Student: The target is a DUF2913 family protein from Shewanella algae.

Target sequence: MLFLVKAARNIKNIWLSCVSRSKLPEVLQRIQAQYLPAINNAAVGQSFQNLIAELQAENWLVILNCEVSGKLKLDSQGQNSLVISTEQYQQHLLDGKLIKPITLYIRADEQLIAQFAVKHALLFSQGDKKASCIKHHKAYRLYPDNQQPALALLKA

Starting binder: SAFVEALKRNDEQLDKLEKEGKHPFAEVLLEIFKKLKEKPEDEEEDKLIEAYIKFLEAMIKVNEAGGEDEELKKERDKRKEELKEVIEKAMQ

Computed backbone of the complex, before any changes:
């Protein structure tokens, strides 16, 4: 069953709020350059694993064996961090394939998050603080086959 | 103009995505065109932006309904033909 997505709310990517007539060709090209590789990515699960490995190499605190329940506070010592519940990491990936949406709890600058996602041909939802139970983290979502129908988190 | 050519190219990209059964990035485009609608350069541009908005809104409704609602698909196809006509006229 295809995941149904509600209409986009407000534009959170500040550079999109400054679009002018003279800049439209450039803006459309930049949007297409981020969406098209992700939409055509046949290996989203592998791209996601490669992203995780790069975050670890960049000294991010990456937690993949966490029971996410109630309110959590992580001792990150100033690190950027990625948390995925054990349940989702084990059950939403089957033989390296992403088969269900997976929630990423991230504490980092949003443009940095967008840069990593775009580099790996992935589309994340925009960060949602209210959907996160981890202090200082926002909830992002990655969908199978990059089926992100709502406004994605875009790199400027 | 570069503006009209960019819109035509983007429409062709959306056609390709539809043929491939892929979800287009319609929501981000809608937000952009709504912003441009606030201050169109002239009446011709205003009509082009409006036609794009109507098409994108119809496309989003089809996608939100799961892609099987025939009445919504008919409305989307109508708006697409209207958009193509406005683009062709603007290219002349």
């Amino acid at each position: 069953m295809l995941f149904l997505v509600k209409a986009a709310r407000n534009i959170k990517n500040i550079w999109l709020s400054c679009v002018s007539r003279s800049k439209l060709p450039e803006v459309l090209q930049r949007i297409q350059a981020q969406y098209l590789p992700a939409i055509n990515n046949a290996a989203v699960g592998q791209s996601f694993q490669n992203l995780i490995a790069e975050l670890q190499a960049e000294n991010w605190l990456v937690i993949l064996n966490c029971e996410v329940s109630g309110k959590l506070k992580l001792d990150s010592q100033g690190q950027n961090s990625l948390v995925i519940s054990t349940e989702q990491y084990q059950q939403h990936l089957l033989d390296g394939k992403l088969i269900k949406p997976i929630t990423l709890y991230i504490r980092a600058d949003e443009q940095l998050i967008a840069q990593f996602a775009v580099k790996h041909a992935l589309l994340f939802s925009q960060g949602d603080k209210k959907a996160s139970c981890i202090k200082h983290h926002k909830a992002y979502r990655l969908y199978p086959d990059n089926q992100q129908p709502a406004l994605a988190l875009l790199k400027a | 103009s570069a503006f009209v050519e960019a819109l035509k190219r983007n429409d062709e990209q959306l056609d390709k995505l539809e043929k491939e059964g892929k979800h287009p990035f319609a929501e981000v485009l809608l937000e952009i065109f709504k912003k441009l609608k606030e201050k169109p350069e002239d009446e011709e541009e205003d009509k082009l932006i409006e036609a794009y908005i109507k098409f994108l809104e119809a496309m989003i409704k089809v996608n939100e309904a799961g892609g099987e609602d025939e009445e919504l698909k008919k409305e989307r196809d109508k708006r697409k033909e209207e958009l193509k006509e406005v683009i062709e006229k603007a290219m002349q």

Tutor: All the structures and outcomes here come from computer models, and none has been checked by experiment.

Student: What does Asn63→Lys do in the binder's third helix?

Tutor: It is predicted to stabilize the complex and becomes the baseline. Asn63 has no lasting contact with the target, and lysine only grazes target Ala150. Elsewhere, target Arg21 gains packing from binder Leu36, a hydrogen bond from the Lys39 backbone and a salt bridge from Asp46. These may account for the benefit, though how the lysine promotes them is unclear.

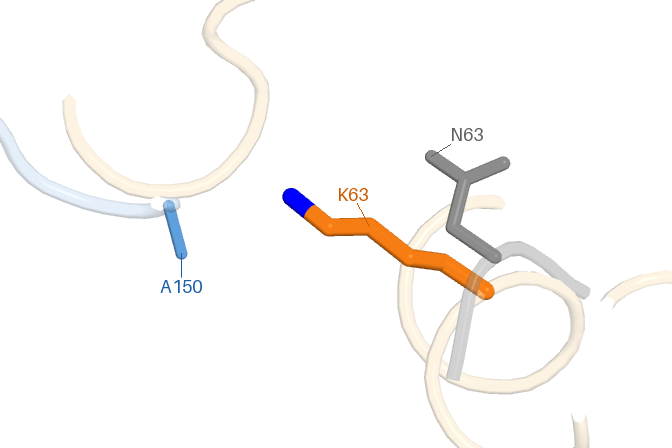
Asn63→Lys near target Ala150, with the old side chain gray, the new one orange and target residues blue. Only one of the repeated predictions is pictured each time, with dashes for its possible hydrogen bonds; only those that persist from model to model count as bonds in the text.

Student: What about Leu36→Ala in the second helix, together with Lys63→Ile?

Tutor: That variant is predicted to bind far worse, so the baseline stays. Binder Leu36 rests against target Val19, Ser20, Arg21 and Leu24, whereas alanine reaches only Val19. Ile63 makes no persistent contact. The binder shifts, losing the Asp46 salt bridge and the hydrogen bond from its Lys22 to target Asn40. Lost nonpolar bulk is a plausible cause, but this step cannot separate the two substitutions.

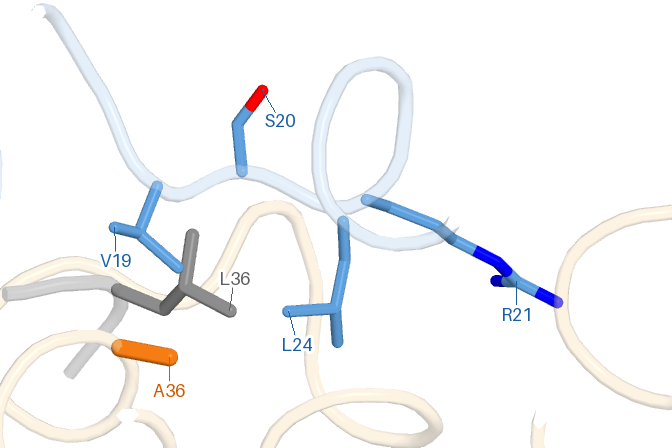
Leu36→Ala with target Val19, Ser20, Arg21 and Leu24.

Student: And Glu27→Gly, earlier in that helix?

Tutor: It is predicted to be harmful and is dropped. Glu27 packs against target Ala150, while glycine merely brushes Ala150 and Leu151. Binder Lys22 also loses its packing with target Ile39. Glycine offers no side chain and tends to loosen helices, and either could matter here.

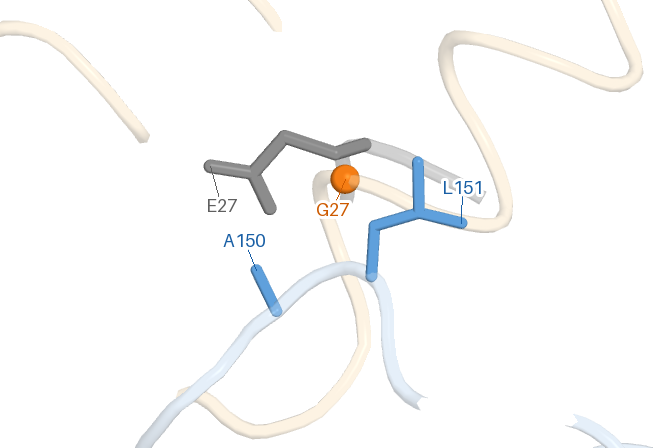
Glu27→Gly with target Ala150 and Leu151.

Student: What happens with binder Leu36→Arg alone?

Tutor: It is predicted to destabilize the complex greatly, so leucine stays. Arginine keeps none of leucine's contacts and the binder moves, separating its Leu7 from target Leu24 and its Phe25 from target Ile31. A long, positive side chain probably fits poorly on a partly nonpolar patch beside target Arg21. Taken with the alanine variant, this suggests the site needs both bulk and nonpolar character.

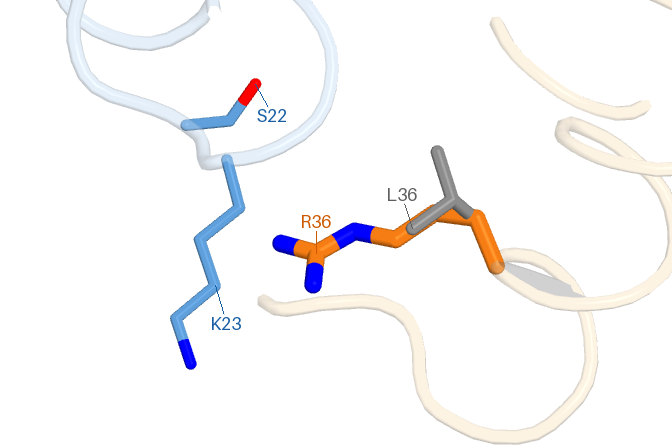
Leu36→Arg with target Ser22 and Lys23, the old binder laid onto the new pose.

Student: How does Glu41→Ala fare, in the loop after the second helix?

Tutor: The prediction is worse binding, and it is not kept. Glu41 lies against target Arg21 and forms a salt bridge with it, but alanine is uncharged and hardly reaches it. Binder Leu36, Lys39 and Asp46 lose their Arg21 contacts too, so the glutamate may help hold that arginine where its other partners can meet it.

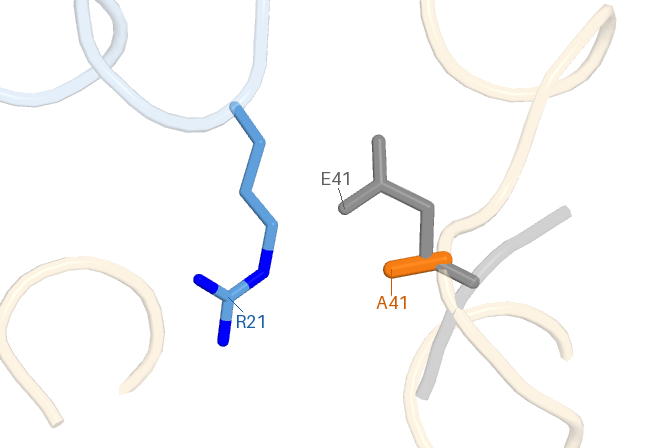
Glu41→Ala with target Arg21.

Student: What about Asn10→Pro in the first helix?

Tutor: This is predicted to be very harmful and is discarded. Asn10 sits against target Leu28 and hydrogen-bonds to Gln32. With proline, the binder has no reliable modelled placement, so its contacts cannot be read. Proline cannot make that side-chain hydrogen bond and lacks the backbone NH a helix relies on, so both contact and helix may suffer.

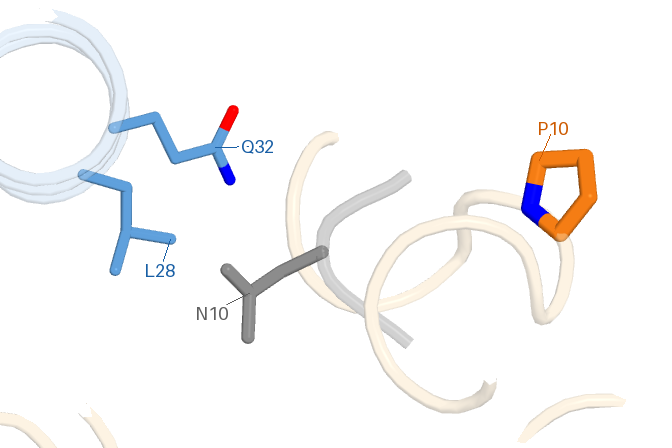
Asn10→Pro with target Leu28 and Gln32, the variant laid onto the earlier design's pose.

Student: And Gln13→Glu, a turn further along?

Tutor: Binding is predicted to be much worse, so glutamine remains. Both side chains pack against the target's Leu36. What disappears is elsewhere: the contacts of binder Leu36, Lys39 and Asp46 with target Arg21. A charge may be costly beside a nonpolar residue, but the local contacts do not explain so large an effect.

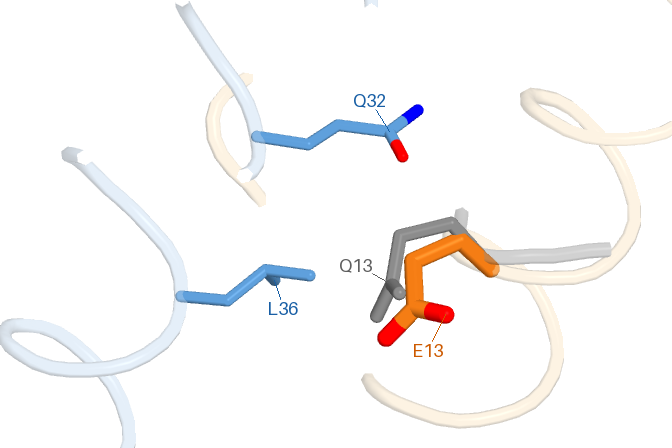
Gln13→Glu with target Gln32 and Leu36.

Student: What comes of Phe25→Met, in the loop after the first helix, with Ile49→Val in the third helix?

Tutor: Together they are predicted to be helpful, and both join Lys63 in the baseline. Phe25 contacts target Ile31, Gln32 and Tyr35, and methionine keeps Gln32 and Tyr35. Ile49 leans on target Arg21, which the shorter valine scarcely meets, and the Lys39 backbone hydrogen bond to Arg21 goes. Flexible methionine might settle more comfortably than a rigid ring, but these contact losses do not explain the gain, and neither substitution can be credited alone.

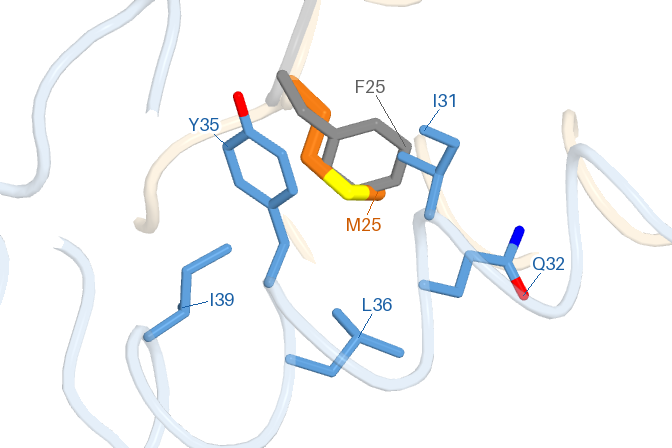
Phe25→Met with target Ile31, Gln32, Tyr35, Leu36 and Ile39.

Student: What does Leu7→Thr do in the first helix?

Tutor: It is predicted to destabilize the complex severely, and leucine is retained. Leu7 packs against target Leu24, whereas the threonine variant has no dependable modelled position on the target. Threonine is shorter, more polar and less suited to a helix, so it probably covers that nonpolar surface poorly.

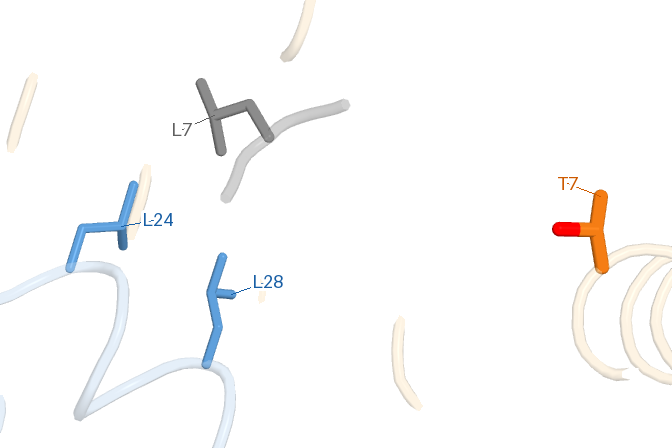
Leu7→Thr with target Leu24 and Leu28, the variant laid onto the earlier design's pose.

Student: How about Asp46→Glu in the third helix?

Tutor: The variant is predicted to bind worse, leaving the baseline as it is. Asp46 forms a salt bridge with target Arg21, but glutamate finds no stable partner on the target. Binder Asp42 pairs with Arg21 instead, while binder His23 loses its packing with target Ile39 and its hydrogen bond to the Pro149 backbone. The charge is unchanged, so side-chain length seems to matter here.

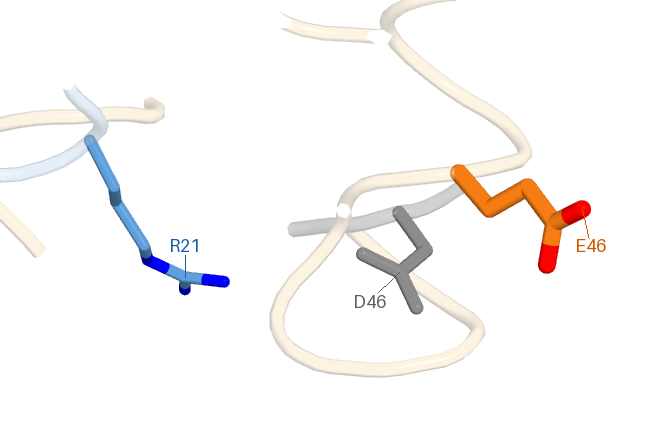
Asp46→Glu with target Arg21.

Student: And Arg9→Lys in the first helix, with Glu50→Asp in the third?

Tutor: The pair is predicted to be harmless, but brings no clear gain and is not adopted. Neither position engages the target consistently, before or after, although binder Ile32 picks up packing with target Leu16. Both substitutions preserve charge away from the interface, which probably explains the tolerance.

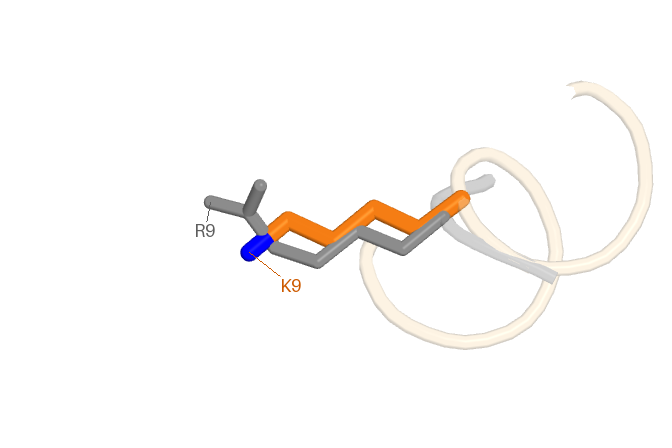
Arg9→Lys, with no target residue close enough to be drawn.

Student: What about Glu41→Asp?

Tutor: Predicted binding is about the same, and Glu41 stays. In this baseline the glutamate packs against target Arg21, and aspartate does likewise. Given the alanine result, this loop position seems to want an acidic side chain that reaches the arginine, with some freedom in length.

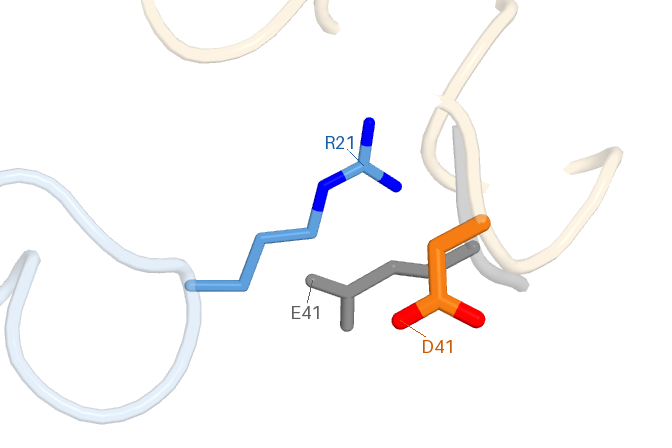
Glu41→Asp with target Arg21.

Student: And its neighbor, Asp42→Gly?

Tutor: That is predicted to be harmless, with no advantage to carry forward. Aspartate and glycine both make only glancing contact with target Arg21. Loops often accommodate glycine, and this acid appears dispensable while the others remain around the arginine.

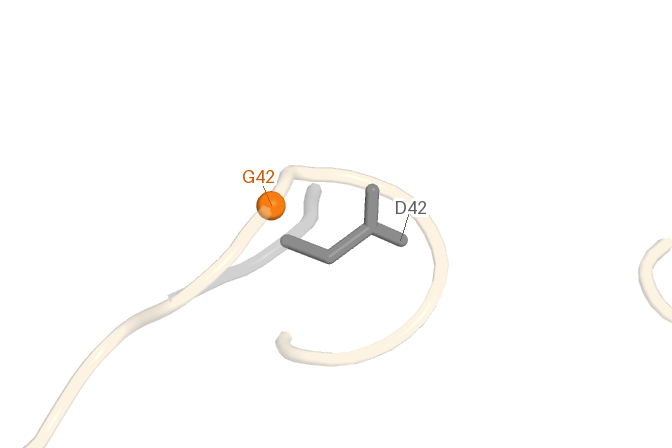
Asp42→Gly, with no target residue close enough to be drawn.

Student: What happens with Met25→His and Pro40→Gly, both in loops?

Tutor: The combination is predicted to be strongly harmful and is set aside. Met25 packs against target Gln32 and Tyr35, while histidine contacts Tyr35 and Ile39. Binder His23 loses its packing with target Ile39 and Gln148, along with its hydrogen bond to the Pro149 backbone. Position 40 only skims target Arg21 either way. The new, more polar ring may displace His23, or glycine may loosen its own loop, and this step cannot tell which matters.

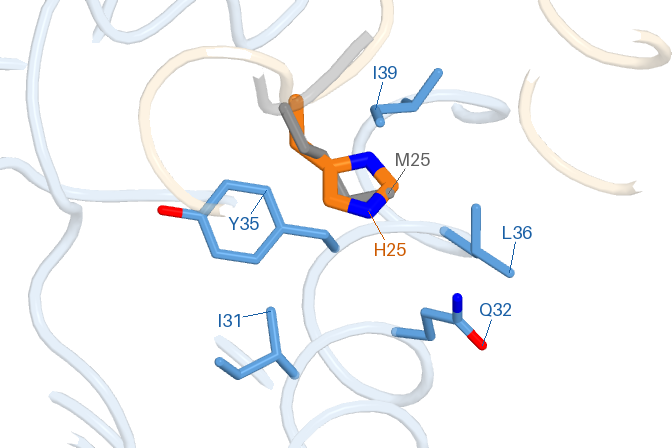
Met25→His with target Ile31, Gln32, Tyr35, Leu36 and Ile39.

Student: What does Phe3→Ser do, near the start of the first helix?

Tutor: It is predicted to make binding far worse, so phenylalanine stays. Phe3 lies against target Arg21 and Leu24, and small, polar serine holds neither. The binder shifts, losing the Lys22 hydrogen bond to target Asn40 and His23's packing with target Ile39 and Gln148. The ring probably anchors this end of the interface.

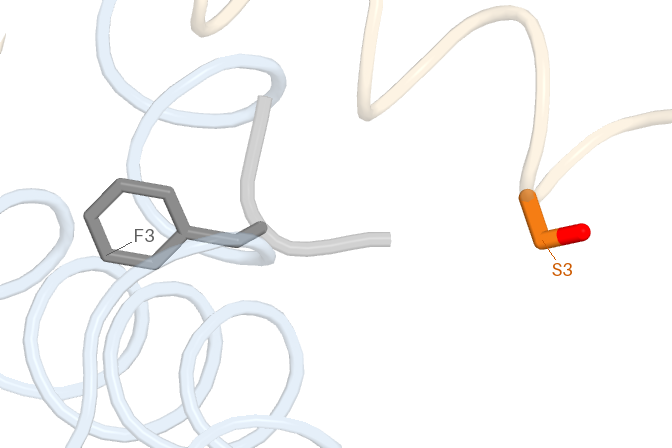
Phe3→Ser, the old binder laid onto the new pose, with no target residue close enough to be drawn.

Student: Which design is best overall?

Tutor: The baseline carrying Asn63→Lys, Phe25→Met and Ile49→Val. It is predicted to bind far better than the starting binder, and its interface is modelled with confidence.

Final binder: SAFVEALKRNDEQLDKLEKEGKHPMAEVLLEIFKKLKEKPEDEEEDKLVEAYIKFLEAMIKVKEAGGEDEELKKERDKRKEELKEVIEKAMQ

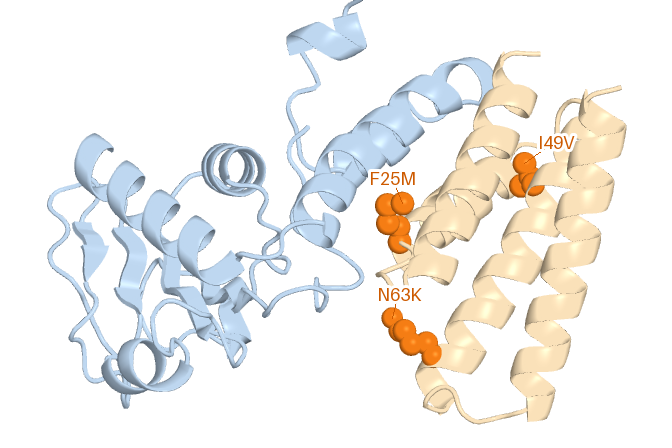
The whole final complex, with the target pale blue, the binder pale orange and the side chains that differ from the start as orange spheres.

Student: So what does this target want from a binder?

Tutor: The predictions favor large nonpolar side chains around target Leu24, supplied by binder Phe3, Leu7 and Leu36. They also favor acids around target Arg21: glutamate or aspartate at binder position 41, and aspartate rather than glutamate at 46. Binder Glu45 forms a salt bridge there too, though it is never varied.

Further along, they favor Asn10 hydrogen-bonding to target Gln32, neutral Gln13 against the target's Leu36, and a side chain at position 27 that reaches target Ala150. Lys63 is favored over asparagine, and Met25, against target Gln32 and Tyr35, is favored in combination with Val49. Binder Lys22 and His23 supply hydrogen bonds to target Asn40 and the Pro149 backbone, which several poorer variants disturb.

Binder positions 9, 42 and 50 appear tolerant of the substitutions tried. The predictions argue against making the nonpolar anchors small, polar or charged, putting proline or glycine at the helical contacts, adding a negative charge at position 13, or removing the acid at 41.